Nanobody design against a BPSL0067 family protein from Pseudoduganella aquatica

Target, a BPSL0067 family protein (possibly one domain of it): MPYTYSKVDDLQKTDMVGSHQCVALVQVYAGAPSTLAWRKGDDVVGNAAIKKGTAIATFIDAKYPNRSTGNHAAFYLKDGVGGIYIMDQWKTKPGGKVSSRFIPRLGKHKKGRFIRPSNNADAYSIIE

Starting nanobody: EVQLVESGGGLVQAGGSLRLSCVASGISVEDALLAWYRQPPGNERDWVATIFREKTFYADSVKGRFTVSRDNAKNTLYLQMNSLEPEDTATYYCWDMDREIWGQGTLVTVSS

The predicted pose of the binder on its target:
């Protein structure tokens, strides 16, 4: 079952929460559990059923990676042409606030790994 | 040290054109994931356009009027803005998405 926060638009320009890491946003507002419990749901891109405020993340081998870089979590806002809009935070985000941004579809390298996964809409799936 | 410096802003009549420049140092624009954002007076920064290698992406509000491009030899990102409207009035910023570096911005004012 996805984790959602219906008031996600109200988060724009608000103070960061928790540890200020990206995962804290979806844990605090949507009640997402520890990242160890996260399961990879459906892909975000091309998903007509996804709702605004759904918690999404990058996954490797259907797990949220325990790495310092290359992984990210956010709220889905809406589709854009060639990508998606998300609401997110991270500790060093310019401006220091929760804010929305556009993430383009960058596809995969020839060997099948996503190009720059944290900034690539194709790399995002629903957190379940 | 990575720096992005915008220029080319100014006052223009509605219907006019401007080209903005973002000169990069410490990185190569050829391999960077770069975007233009704009901040209208009293508002939040809004996404305008993104470029990565041969791919370009545009917000609906500027599609068909604005073109993002780069000149690798000059290490410079451009935003060509045509058919400008008063609603395009904003400070325009370039952004390196992976390195999380913003430029200082360049002001564009479109008068009616």
């Amino acid at each position: 079952m996805p984790y959602t926060y219906s008031k996600v638009d109200d988060l724009q320009k608000t103070d960061m929460v928790g540890s200020h890491q990206c995962v804290a946003l979806v844990q605090v507002y949507a009640g997402a559990p520890s990242t160890l419990a996260w399961r990879k749901g459906d892909d975000v891109v091309g998903n007509a059923a996804i709702k605004k405020g759904t918690a999404i993340a990058t996954f490797i081998d259907a797990k949220y990676p325990n790495r310092s870089t290359g992984n990210h979590a956010a709220f889905y806002l809406k589709d854009g042409v060639g990508g998606i809009y998300i609401m997110d935070q991270w500790k060093t985000k310019p401006g220091g606030k929760v804010s929305s941004r556009f993430i383009p579809r960058l596809g995969k390298h020839k060997k099948g790994r996503f190009i720059r996964p944290s900034n690539n809409a194709d790399a995002y799936s629903i957190i379940e | 040290e990575v720096q992005l410096v915008e220029s080319g802003g100014g006052l223009v009549q509605a219907g006019g054109s401007l080209r903005l420049s973002c000169v990069a140092s410490g990185i190569s624009v050829e391999d960077a994931l770069l975007a233009w954002y704009r901040q209208p007076p009293g508002n939040e920064r809004d996404w305008v356009a993104t470029i990565f290698r041969e791919k370009t992406f545009y917000a609906d509000s500027v599609k068909g009027r604005f073109t993002v491009s780069r000149d690798n030899a000059k290490n410079t990102l451009y935003l060509q803005m045509n058919s400008l409207e008063p609603e395009d009035t904003a400070t325009y910023y370039c952004w390196d998405m992976d390195r999380e570096i913003w430029g200082q911005g360049t002001l564009v004012t479109v008068s009616s």

The nanobody sits against the target with all three CDRs and part of its framework. In CDR2, F52 and F57 cover target L106, I115, R116, G82, F102 and P104. CDR1 and CDR3 meet target R116 and N119, with CDR3 extending to W90, T92 and P94. Framework W47 rests against target Y85 and F102, and E44 against Q12 and K13. Numbering is sequential along each chain and follows no antibody scheme.

All structures and effects on binding here come from computation, not experiment. Each round swaps binder residues in the incumbent, the best design so far.

Round 1. L33R with F52L is likely, relative to the incumbent, very detrimental to binding. Binder L33 touches target N119, and F52 lies against L106, I115 and R116. The variant cannot be placed reliably, so its contacts are unknown. A positive charge near target R116 and the loss of an aromatic ring are both plausible costs, but cannot be separated.

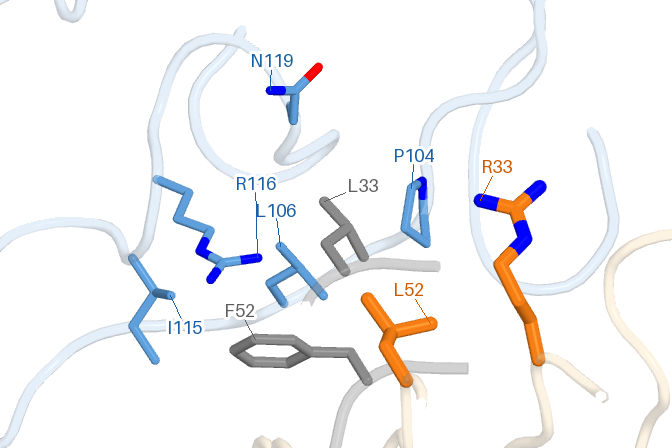
L33R and F52L near target L106, I115, R116 and N119, with old side chains gray, new ones orange and target residues blue. Each close-up shows one of several predicted models, with close polar atoms joined by dashes; the text counts only contacts that most of the models share.

Round 2. The short version for M97E with E100L: likely much worse binding. In CDR3, M97 leans on target N119, while E100 hydrogen-bonds to W90 and T92. No dependable complex emerges for the variant. Leucine's side chain cannot make those bonds, and glutamate puts a charge in place of a nonpolar contact, so either swap could be responsible.

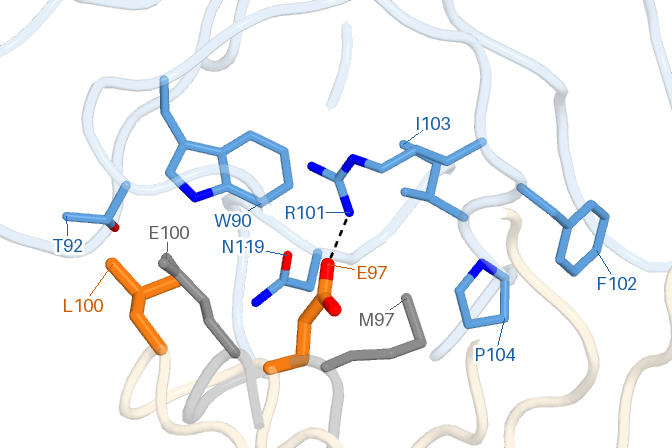
M97E and E100L with target W90, T92 and N119.

Round 3. Introduced into the binder, T50S gives a predicted affinity that is severely compromised. T50, in CDR2, only grazes target F102 and P104, and the serine variant has no trustworthy placement. Losing a methyl group may leave this nonpolar spot underfilled, though such light contact does not explain so large a drop.

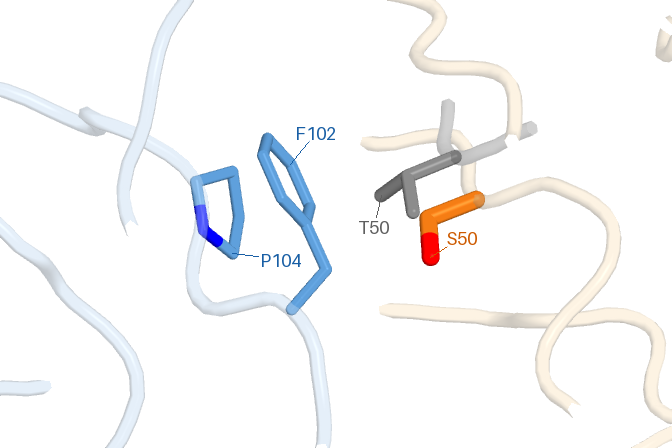
T50S beside target F102 and P104.

Round 4. Computationally, the binder carrying S28T and F57W binds favorably compared with the incumbent, and replaces it. Position 28, in CDR1, has no lasting target contact before or after. W57 keeps phenylalanine's contacts with target G82, F102 and P104, reaches L106, and hydrogen-bonds to the G82 backbone. The larger ring and its NH donor are a plausible source of the gain, but neither swap is tested alone.

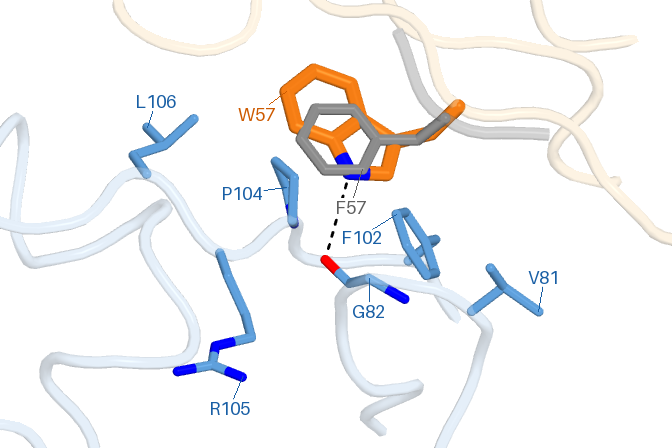
F57W among target G82, F102, P104 and L106.

Round 5. The W57T plus W95E variant is a drop, predicted to bind far worse. The incumbent's W57 spans the target patch from G82 to L106, and its CDR3 residue W95 lies against target W90. The variant's position is too uncertain to read contacts from. Removing both large rings probably strips away much nonpolar contact, in unknown shares.

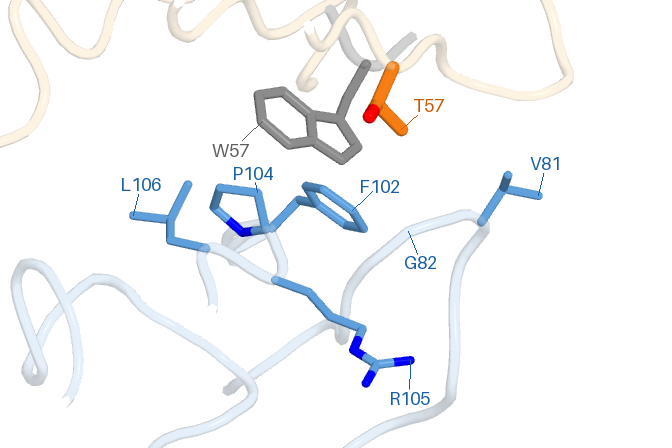
W57T with target G82, F102, P104 and L106.

Round 6. D98N is likely detrimental to binding relative to the incumbent. D98, in CDR3, forms a salt bridge with target R116 and a hydrogen bond to N119. Asparagine still touches R116 and hydrogen-bonds to it, but both original links are gone. Either loss may matter, and moving binder R53 away from the like-charged R116 does not make up the difference.

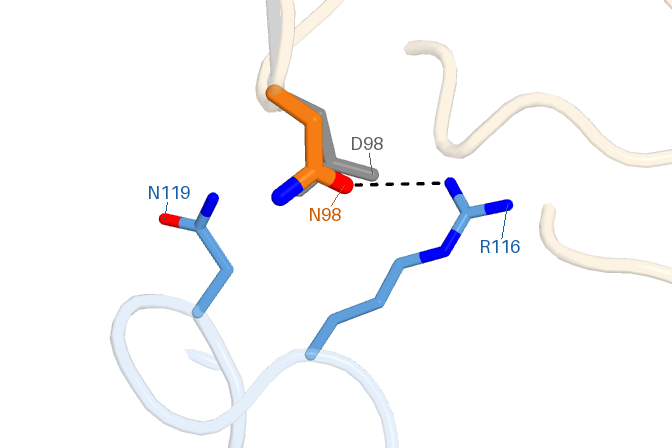
D98N beside target R116 and N119.

Round 7. For F52D, the short version is likely much worse binding. Aspartate gains a salt bridge with target R116 and keeps touching L106, but gives up the ring's packing against I115 and R116. Binder L33 also comes into contact with R116, and R53 moves clear of it. The inference is that a broad nonpolar face is worth more here than an ion pair.

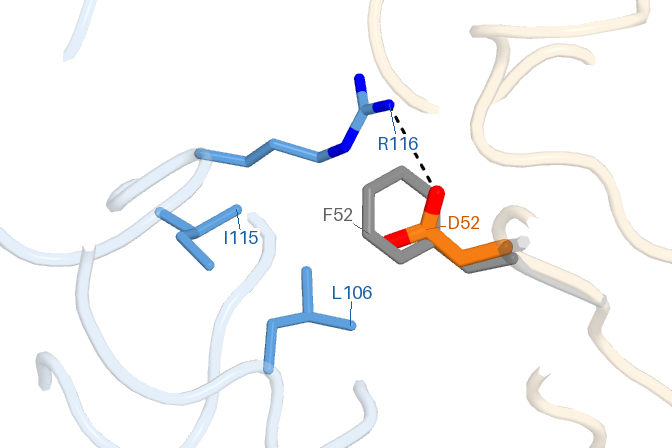
F52D among target L106, I115 and R116.

Round 8. With D98I in the binder, predicted affinity is badly compromised. Isoleucine touches target R116 and N119 but makes neither the salt bridge nor the hydrogen bond. Binder D31 also loses its backbone bond to R116, F52 loses contact with it, and R53 is no longer close. Position 98 seems to need a polar group, which may help organize the surrounding contacts.

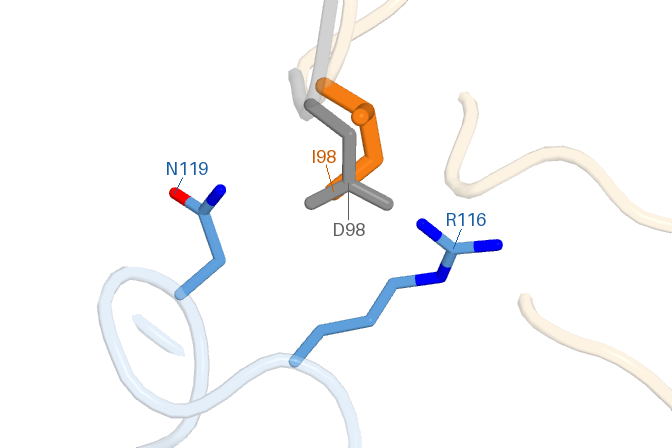
D98I beside target R116 and N119.

Round 9. The binder carrying T50I is computed to bind more favorably and becomes the incumbent. Isoleucine sits firmly against target F102 and P104, which threonine only brushes. Together with the serine result, this suggests that the spot rewards nonpolar bulk. Elsewhere, binder E44 trades a salt bridge with target K13 for a hydrogen bond to Q12, and R53 moves away from R116.

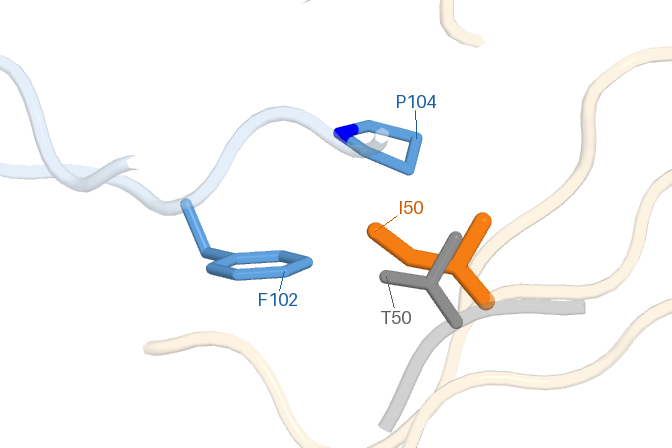
T50I beside target F102 and P104.

Round 10. The D98E variant brings no predicted gain or loss, so D98 stays. Glutamate still lies against target R116 and hydrogen-bonds to N119, but the salt bridge is absent. Asparagine and isoleucine both lose the N119 bond and fare worse, so that bond, or the negative charge itself, may matter more than a close ion pair.

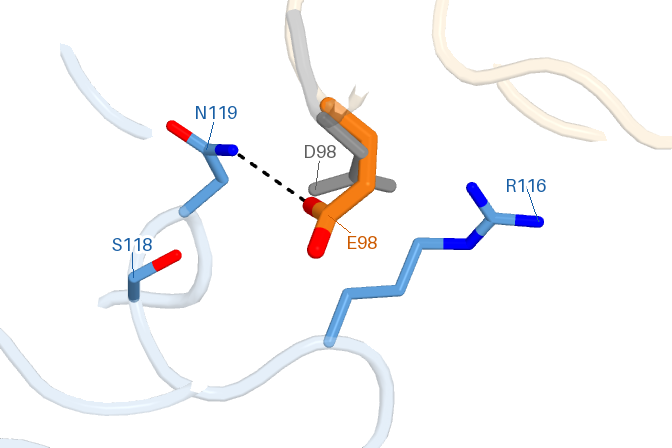
D98E with target R116, S118 and N119.

Round 11. L33Y is likely to harm binding relative to the incumbent. Tyrosine keeps this CDR1 position's contacts with target L106 and N119, adds P104, and hydrogen-bonds to the N119 backbone. However, binder D98 loses its own bond to N119, and W95 shifts from target W90 to P94. The bulky ring appears to win local contacts at the expense of CDR3.

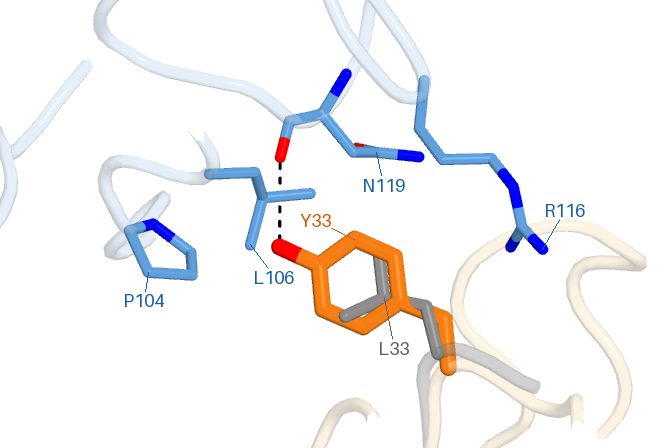
L33Y among target P104, L106, R116 and N119.

Round 12. The short version for E100Q: likely no change, and E100 stays. The amide hydrogen-bonds to target W90 and T92 and rests against W90, just as the carboxylate does. At this side-chain length, the charge seems dispensable.

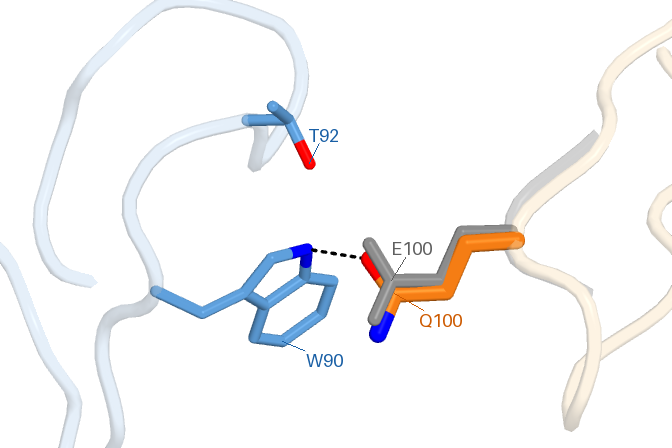
E100Q beside target W90 and T92.

Round 13. Introduced into the binder, E100D improves the predicted affinity and is carried forward. Aspartate makes the same hydrogen bonds to target W90 and T92 and the same contact with W90, so the contacts do not explain the gain. A shorter side chain may give up less freedom on binding.

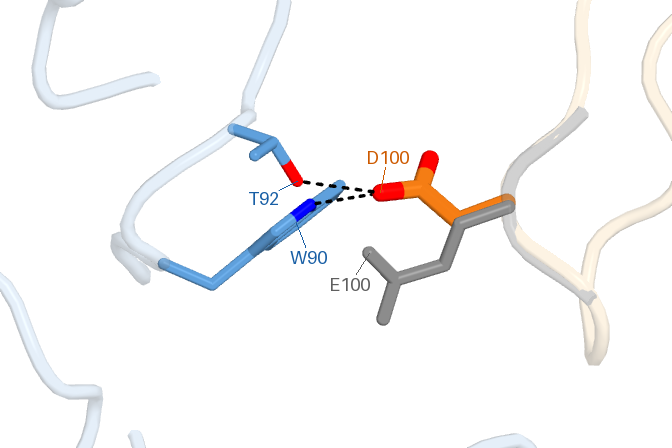
E100D beside target W90 and T92.

Round 14. Computationally, the binder carrying L33I binds comparably to the incumbent, which keeps L33. Isoleucine retains target L106 and exchanges N119 for R116. Meanwhile binder F52 loses its R116 contact, and R53 comes near that like charge again. A similarly sized aliphatic residue seems to be tolerated despite the reshuffle.

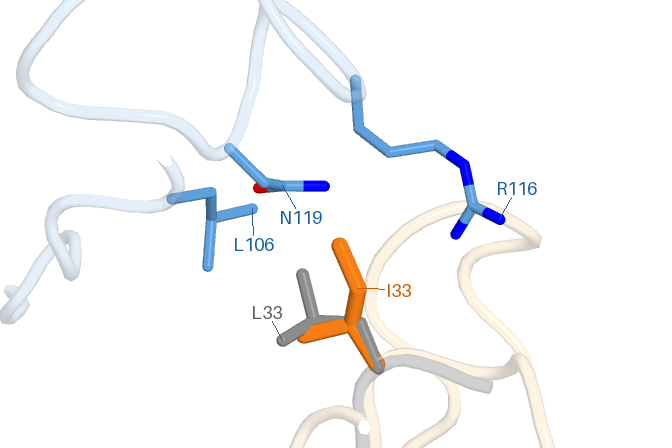
L33I among target L106, R116 and N119.

Round 15. The W57F plus D100Q variant is a drop, with weaker predicted binding. F57 touches the same target residues as tryptophan but cannot hydrogen-bond to the G82 backbone. Q100 holds on to target W90 but loses T92. Binder K55 gains a bond to the target L106 backbone, which does not compensate. Both swaps remove a polar link, and either could contribute.

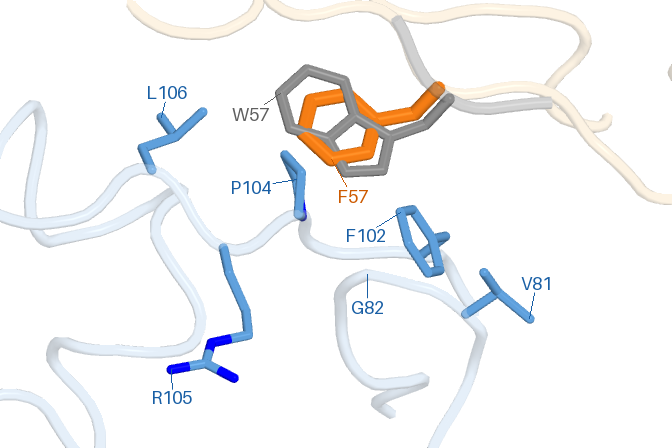
W57F among target G82, F102, P104 and L106.

Round 16. L33D is likely very detrimental to binding relative to the incumbent. Aspartate leaves target L106 and N119 and touches R116 without forming a salt bridge. As with tyrosine here, binder D98 loses its bond to N119. A poorly paired charge probably makes a bad substitute for leucine's nonpolar contact.

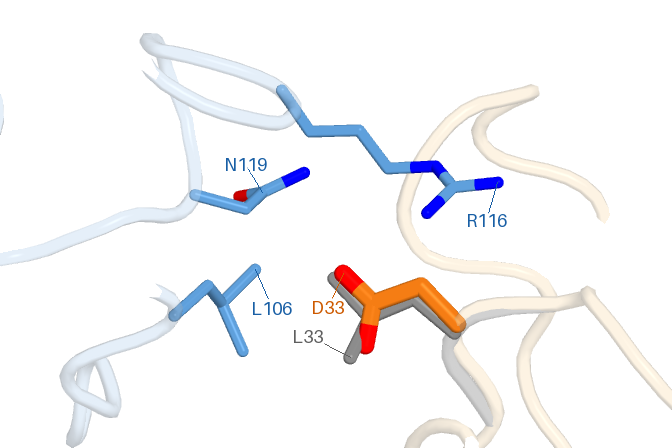
L33D among target L106, R116 and N119.

The best design is the one from round 13, carrying S28T, T50I, F57W and E100D. It is predicted to bind far better than the start, with a confidently modelled interface.

Final nanobody: EVQLVESGGGLVQAGGSLRLSCVASGITVEDALLAWYRQPPGNERDWVAIIFREKTWYADSVKGRFTVSRDNAKNTLYLQMNSLEPEDTATYYCWDMDRDIWGQGTLVTVSS

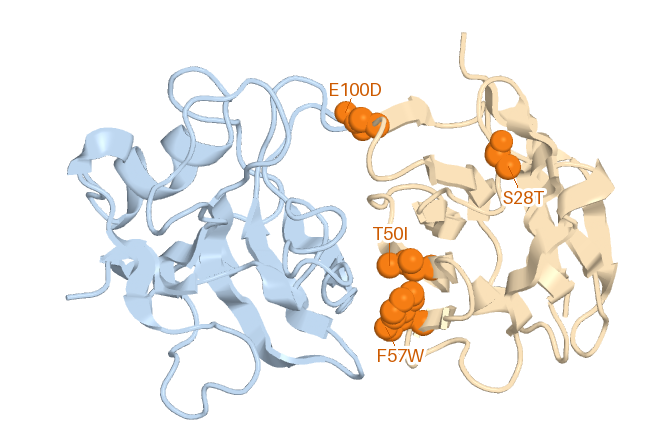
The final complex, with the target pale blue, the binder pale orange and side chains that differ from the start as orange spheres.

The predictions favor broad nonpolar coverage of target F102, P104, L106 and I115 by CDR2. That means isoleucine at binder position 50, phenylalanine at 52 and probably tryptophan at 57, where it also bonds to the target G82 backbone. Position 33 does best with leucine or isoleucine. Binder W47, W95 and M97 contribute further contacts, though none is tested alone.

In CDR3, the predictions favor well-placed polar groups. Position 98 suits aspartate or glutamate, lying against target R116 and bonded to N119. Position 100 needs to reach target W90 and T92, and aspartate outperforms the longer options. The swaps to avoid are those that shrink position 50, put aspartate at 33 or 52, enlarge 33 to tyrosine, or remove the acid at 98. A new salt bridge or hydrogen bond is a poor trade in these models when it costs the packing or bonds already in place.